The target is a DUF3221 domain-containing protein from Salimicrobium, or possibly one domain of it. Its site spans several strands and neighbouring loops, and the binder is a 64-residue miniprotein.

Target sequence: MKRILIALCGMILLAGCSFPDYKGYVMEKEDRRILVVSPEAEGWNGNDDQKHYDALWASGVPEDIEIGEQVEVWADTVAESYPGQANPEKINVLPADEPEAADLTEAEAIRKALEEKDHERGMKVIKSSEFKEEDDEWIIEIVYTNSGTPPLEVRVADRE

Starting binder: DEELLREIKKAIRSIARILKDDLKNAEEPQVFYIRNKKLSEYDLYVIVYKGKLTLYVYPKEERR

Predicted structure:
Amino acid sequence: MKRILIALCGMILLAGCSFPDYKGYVMEKEDRRILVVSPEAEGWNGNDDQKHYDALWASGVPEDIEIGEQVEVWADTVAESYPGQANPEKINVLPADEPEAADLTEAEAIRKALEEKDHERGMKVIKSSEFKEEDDEWIIEIVYTNSGTPPLEVRVADRE
Amino acid sequence: DEELLREIKKAIRSIARILKDDLKNAEEPQVFYIRNKKLSEYDLYVIVYKGKLTLYVYPKEERR
Repeated sequence: MKRILIALCGMILLAGCSFPDYKGYVMEKEDRRILVVSPEAEGWNGNDDQKHYDALWASGVPEDIEIGEQVEVWADTVAESYPGQANPEKINVLPADEPEAADLTEAEAIRKALEEKDHERGMKVIKSSEFKEEDDEWIIEIVYTNSGTPPLEVRVADRE
Repeated sequence: DEELLREIKKAIRSIARILKDDLKNAEEPQVFYIRNKKLSEYDLYVIVYKGKLTLYVYPKEERR
């Protein structure tokens, strides 16, 4: 008789985990709210020209959440504007990625990348971040929600 | 019913917090559609105008 260890793994996955309503990077911070933007695009019926990035203004959140951090948000009520608006019941800040060789965390690198002014009107989306140990740099890829704006690659030196 | 009224009151308070700046600043009527987990059987929207918020609650129509 073979014992089925797989069933125990399935039960662990069901141990009462609640999926967040929103997950993404903190892109802006205003007096009492943060802008959370998902890095994952949702195509509308496969239409790549009109990619949709979930975005939420979350109010009533801890003041120590910083631009560049990644968060998970649980919100029972959302005003359906774009970005959406909510006063979340729960928010969880995910640990910032900090490679062993890096002086900056992912969040710090993103924050520096976003401090560079541009004249683009679309909402910025963090598409990816990667630490390049050989160059001692972070590579931050920014895309924009408005059509026609090309992706931007920002290289952030790994120092304060 | 009593539970529905309770959830509507909670939603109004939550929406007022969410739309605080719009309540303060709206000089023309602004309409916001609302998604609420506890009231998912209803179409919800608010109108915000001159410091007032009005929540409208309608049962969803059956699709035919």

Every structure and every effect on binding here is computed, not measured.

At the start, a binder strand (residues 33–36) and the loop residue after it run along target residues 76–80. The binder's first helix lies against target T77 and residues 85–87. Mutations always refer to the binder.

We begin with I18→F + F32→W + N36→H. Helix residue I18 rests on target T77, Q85, A86 and N87. On the strand, F32 grazes target Q85 and N36 hydrogen-bonds to T77. In summary, this is a predicted setback. F18 meets target S59 instead, W32 finds no steady partner, and H36 touches D76 and T77 without the hydrogen bond. The ring at 18 may be too bulky, but any of the three could be responsible.

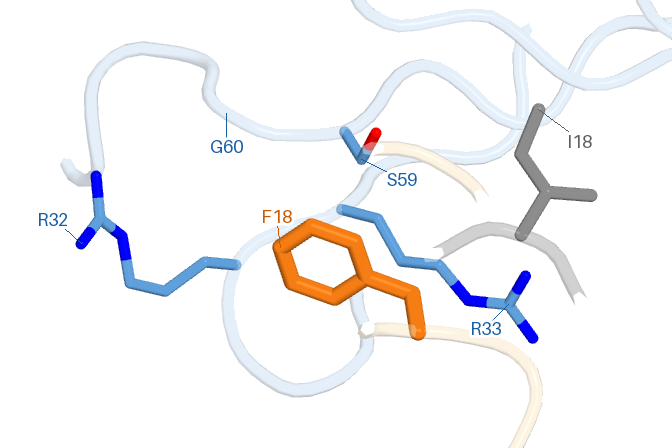
I18→F near target R32, R33, S59 and G60, with the old binder laid onto the new pose, the old side chain gray, the new one orange and target residues blue. Dashes in these pictures mark polar contacts in a single prediction; a bond that most other predictions lack is treated as absent in the text.

Next comes R17→Q + L19→N + K37→R. In the helix, R17 brushes target N87, and L19 brushes A79 and Q85. Loop residue K37 forms salt bridges with target D21 and D76, plus a backbone hydrogen bond with D76. This variant is predicted to bind far less tightly than the best design so far, and has no reliable placement on the target. Arginine keeps the charge, but the accompanying mutations prevent a verdict on it.

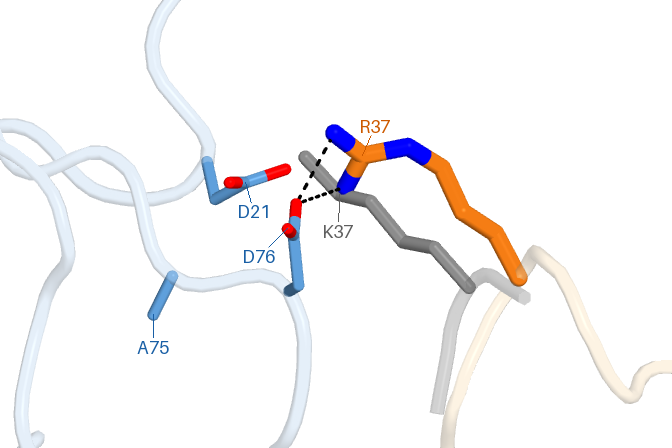
K37→R beside target D21, A75 and D76.

K37→L changes only the lysine that bridges those aspartates. Predicted binding is much lower, and no convincing complex emerges. Leucine cannot form salt bridges, so this acidic patch probably needs the lysine's charge and reach.

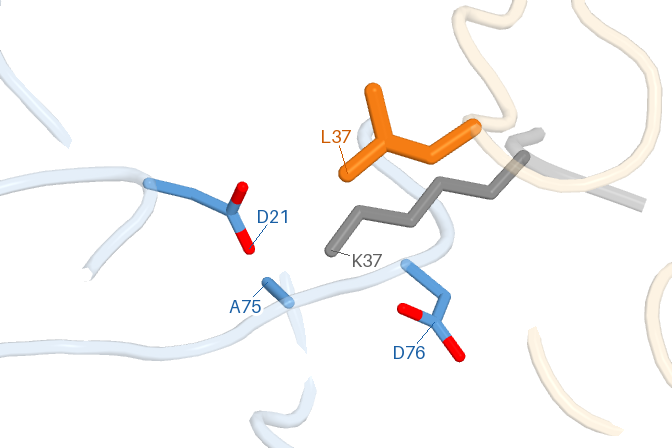
K37→L beside target D21, A75 and D76.

I18→V shortens the side chain lying on target T77, Q85, A86 and N87. The prediction is probably indistinguishable from that of the best design so far. V18 keeps all but T77, while binder I15 gains target A79 and binder K38 pairs with D76. A smaller branched hydrophobe seems sufficient, though I18 stays.

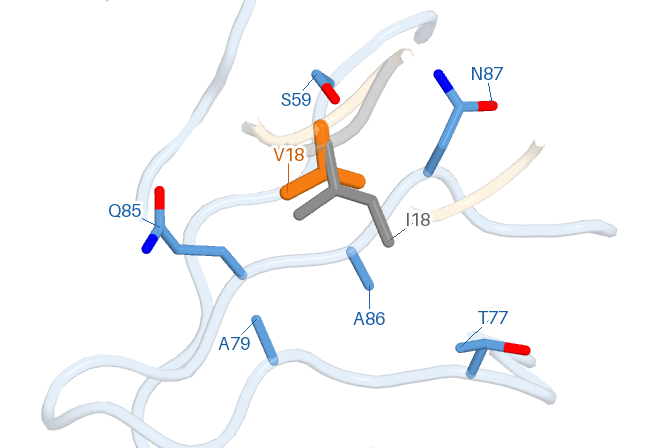
I18→V among target T77, Q85, A86 and N87.

D22→E lengthens a helix residue that only skims target Q85. With this mutation, the binder should bind about equally well in the model. E22 remains peripheral, and the K38–D76 salt bridge reappears without evident benefit.

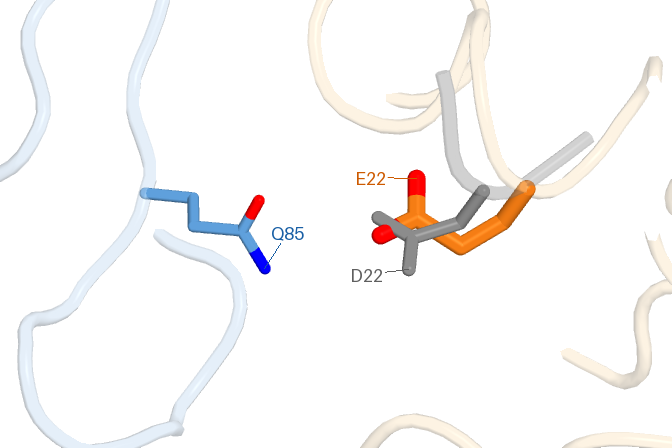
D22→E near target Q85.

I34→M + N36→Q + K37→E alters the residues contacting target A79, T77 and the D21/D76 pair, respectively. The result is a large predicted setback, with no dependable pose. Glutamate beside the aspartates should be repelled, which could explain the loss without either strand mutation.

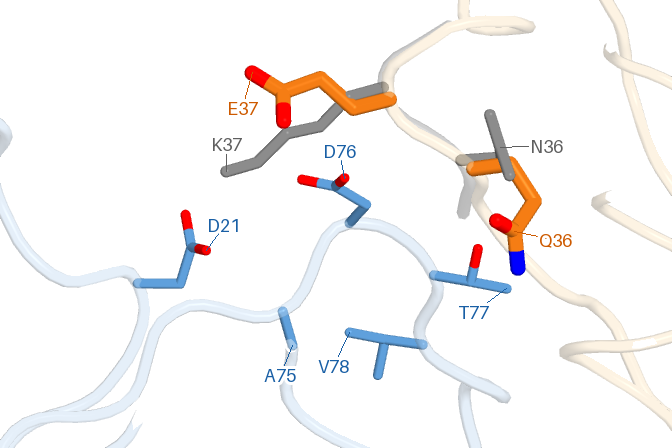
K37→E and N36→Q, laid onto the earlier pose, near target D21, D76 and T77.

F32→N + Y33→L + K37→Y changes the light contact with target Q85, the residue whose backbone bonds to E80, and the aspartate-bridging lysine. This variant is expected to bind far less tightly, and its position is uncertain. Tyrosine is uncharged, so lost salt bridges are again a plausible cause, though not an isolated one.

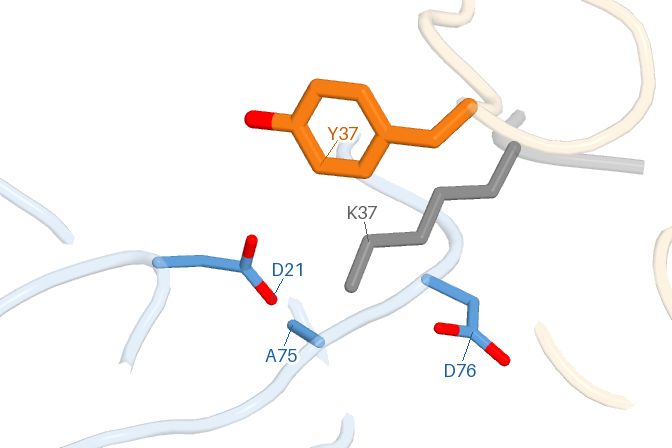
K37→Y beside target D21, A75 and D76.

K20→Y replaces a helix lysine close to the like charge of target R32. Computed binding holds steady. Y20 makes no lasting contact, suggesting that the repulsion costs little. The design is unchanged.

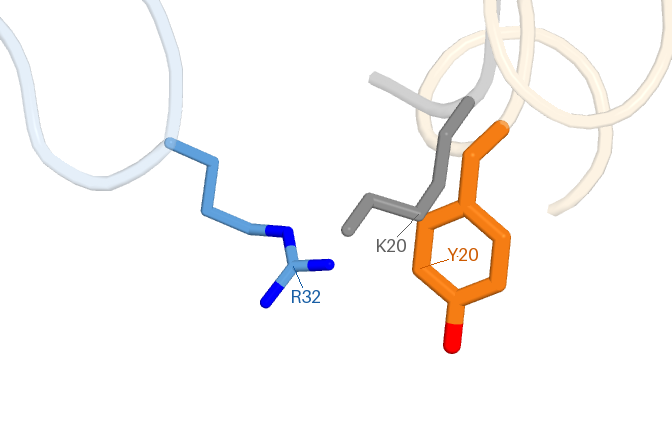
K20→Y near target R32.

D22→A + I34→V + K37→E touches the residues by target Q85, A79 and the aspartate pair. The model flags it as probably far looser than the best design so far and cannot settle on a pose. The charge reversal at 37 is the likeliest cause, leaving the other mutations hard to judge.

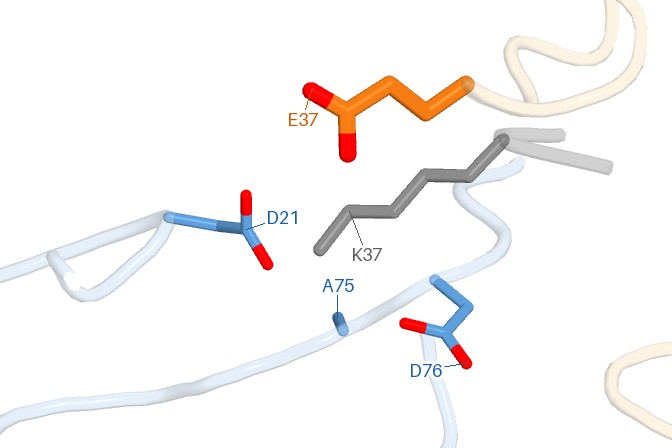
K37→E beside target D21, A75 and D76.

L19→F enlarges a helix residue that just reaches target A79 and Q85. With this mutation, the binder is predicted to bind better, and it becomes the best design so far. F19 sits against A79, whose small side chain probably leaves room for a ring to bury more nonpolar surface. Binder I18 loses T77 and K38 pairs with D76, but both also happen in a neutral variant, so the ring is the better explanation.

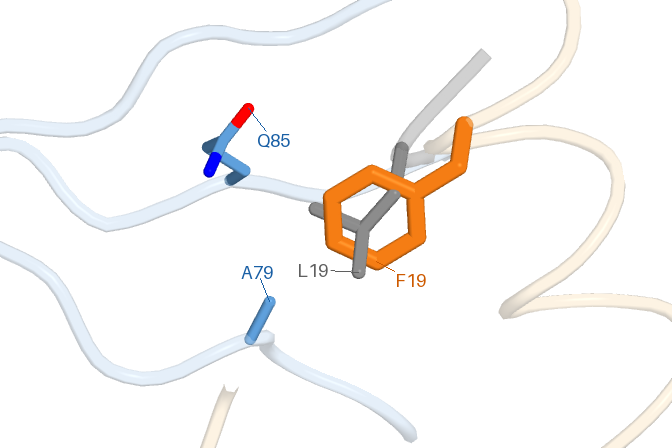
L19→F beside target A79 and Q85.

With F19 in place, N36→Q extends the amide that hydrogen-bonds to target T77. This amounts to a neutral change in the prediction. Q36 keeps the bond and adds packing on T77, while binder K37 loses its packing on D21. Either amide appears to suit the threonine, and N36 stays.

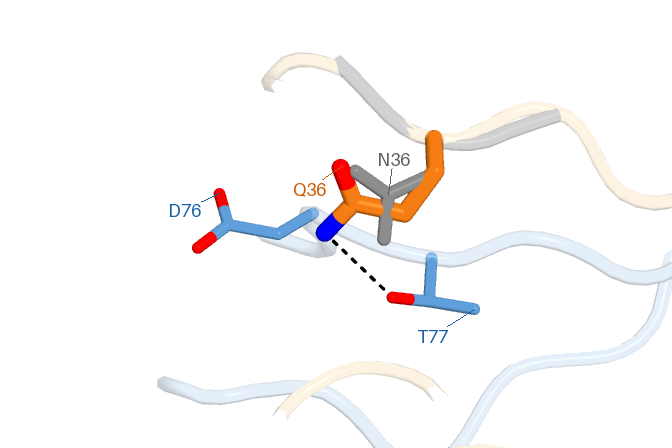
N36→Q beside target D76 and T77.

F32→H + R35→N + K37→N includes a central strand residue. R35 hydrogen-bonds to target Y22, pairs backbones with V78, and lies on V78 and E80. F32 grazes Q85, and K37 holds the aspartates. The variant is predicted to bind far less tightly, with no trustworthy pose. Replacing both long, positive side chains with short, neutral ones probably leaves the acidic surface unmatched.

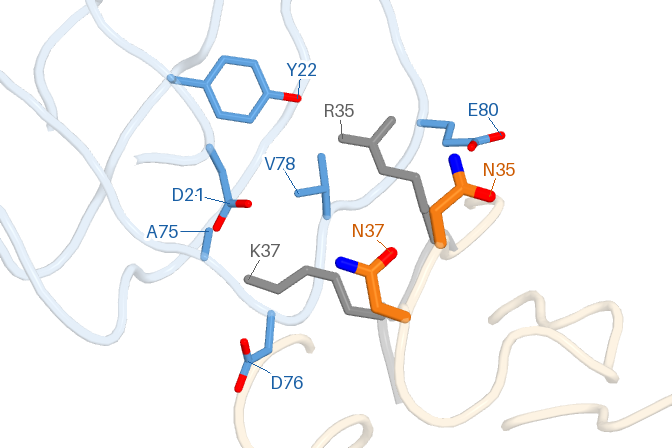
R35→N and K37→N, laid onto the earlier pose, near target D21, Y22, D76 and E80.

In E3→Q + S14→K + Y33→K, E3 has no regular target contact, helix residue S14 touches T77, and Y33 bonds to E80 through its backbone. Predicted binding is higher, and all three mutations are carried forward. K14 retains T77, hydrogen-bonds to the side chain and backbone of N87, and forms a salt bridge with E89. K33 keeps the backbone bond and now lies against E80, while Q3 stays free. Some contacts of binder I15, K37 and K38 lapse. Added positive charge plausibly suits the glutamates, but no mutation can be credited alone.

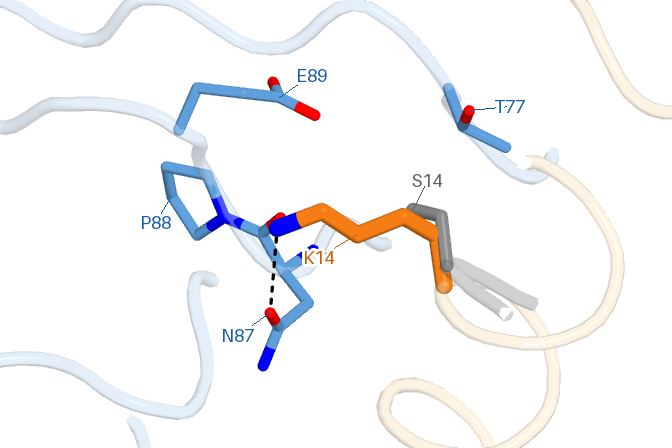
S14→K among target T77, N87, P88 and E89.

L5→M + S40→P + E62→A changes a helix residue and two loop residues, none in steady contact with the target. It is probably indistinguishable from the best design so far in predicted binding. The replacements also stay clear, and extra packing by binder K37 on D21 and K38 on D76 brings no evident gain. None is kept.

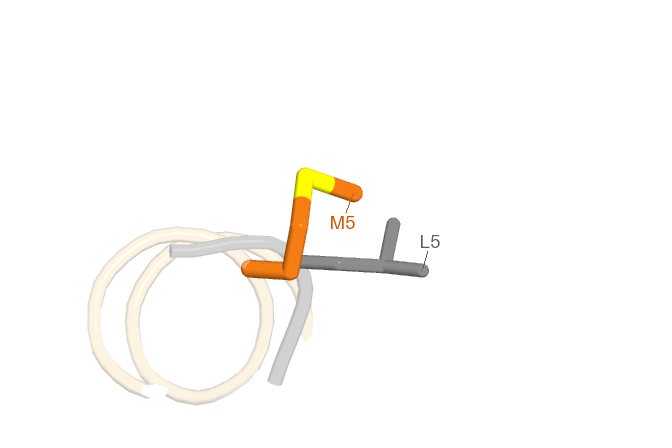
L5→M, with no target residue close enough to draw.

E7→N removes a helix charge that has no steady partner on the target. The binder is expected to bind about equally well. N7 is likewise unengaged, which probably explains the indifference, and E7 stays.

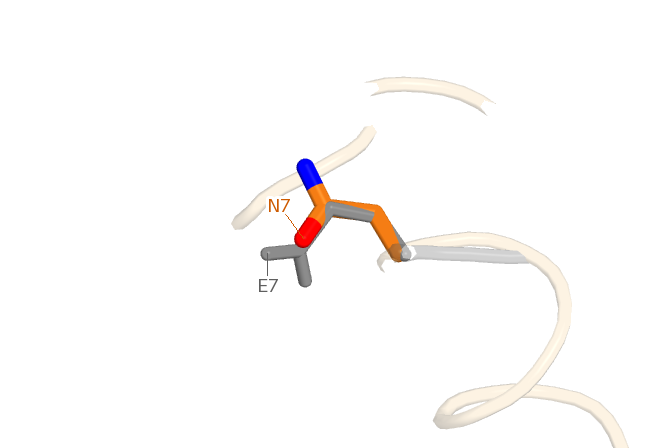
E7→N, with no target residue close enough to draw.

F32→Y + R35→F + N36→F again alters the strand. F32 now rests on target S81, R35 bonds to Y22 and forms a salt bridge with E80, and N36 bonds to T77. The outcome is a large predicted setback, without a credible pose. Phenylalanine side chains can make none of those polar bonds, suggesting that K37 cannot hold this edge unaided.

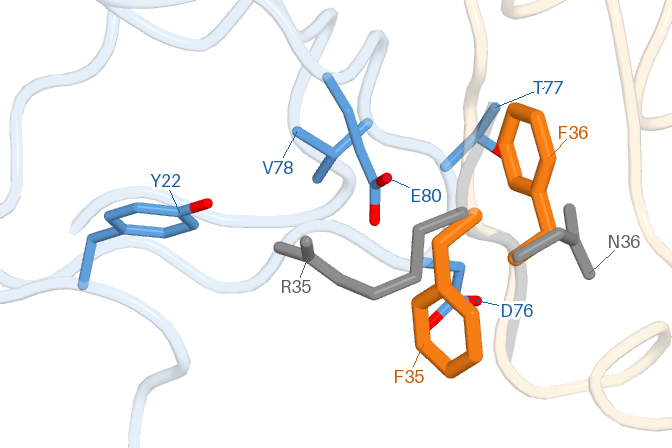
R35→F and N36→F, laid onto the earlier pose, near target Y22, T77, V78 and E80.

I18→E + F19→V + F32→L replaces the hydrophobes on target Q85/A86/N87, A79 and S81, respectively. This variant is predicted to bind far less tightly, and the binder shifts. E18 moves to target R32 and S59, V19 only brushes target R33 and Q85, and L32 has no steady contact. Binder K14 loses T77 and its N87 hydrogen bonds, although A11 and I15 gain contacts. Charging and shrinking this nonpolar face probably unseats the helix.

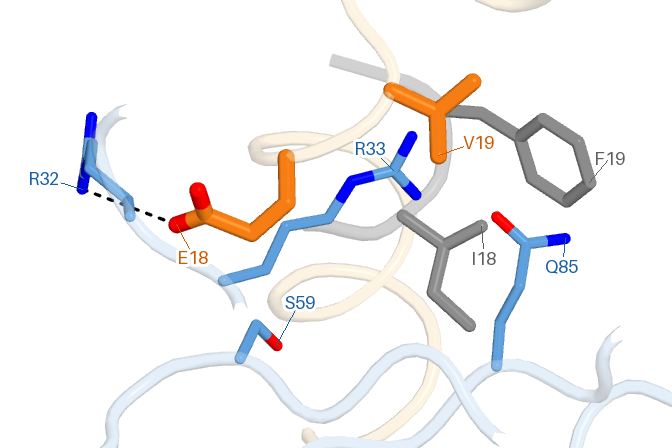
I18→E and F19→V near target R32, R33, S59 and Q85, with the old binder laid onto the new pose.

The best design overall carries E3→Q + S14→K + L19→F + Y33→K. It is predicted to bind far better than the start, with a confidently modelled interface.

Final binder: DEQLLREIKKAIRKIARIFKDDLKNAEEPQVFKIRNKKLSEYDLYVIVYKGKLTLYVYPKEERR

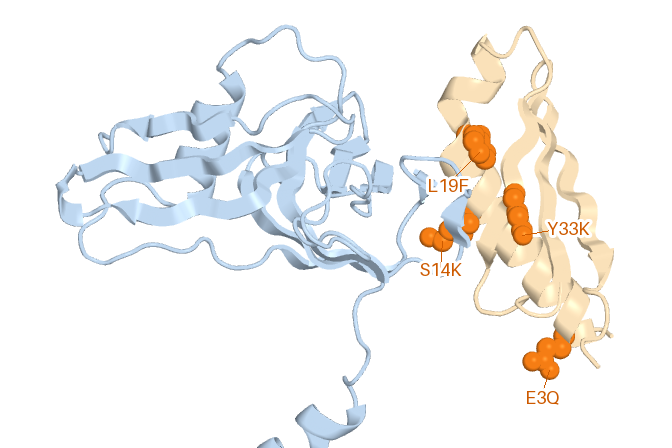
The final complex, with the target pale blue, the binder pale orange and side chains that differ from the start as orange spheres.

The predictions favor a binder that pairs a strand with this target's backbone and meets its acidic residues with positive charge. The clearest requirement is lysine at binder position 37, facing target D21 and D76. They also favor keeping R35 against Y22 and E80, and an amide at 36 for T77. Lysines at 14 and 33, reaching N87/E89 and E80, are favored as part of a combined change.

The nonpolar side of the modelled interface wants phenylalanine at 19, which shares target A79 with binder I34, and isoleucine or valine at 18 against Q85, A86 and N87. Positions 5, 7, 20, 22, 40 and 62 appear tolerant of the substitutions tried. Above all, the predictions argue against neutral or acidic residues at 37. On the weaker evidence of combined mutations, they also disfavor aromatics at 35 and 36, and a bulky or acidic residue at 18.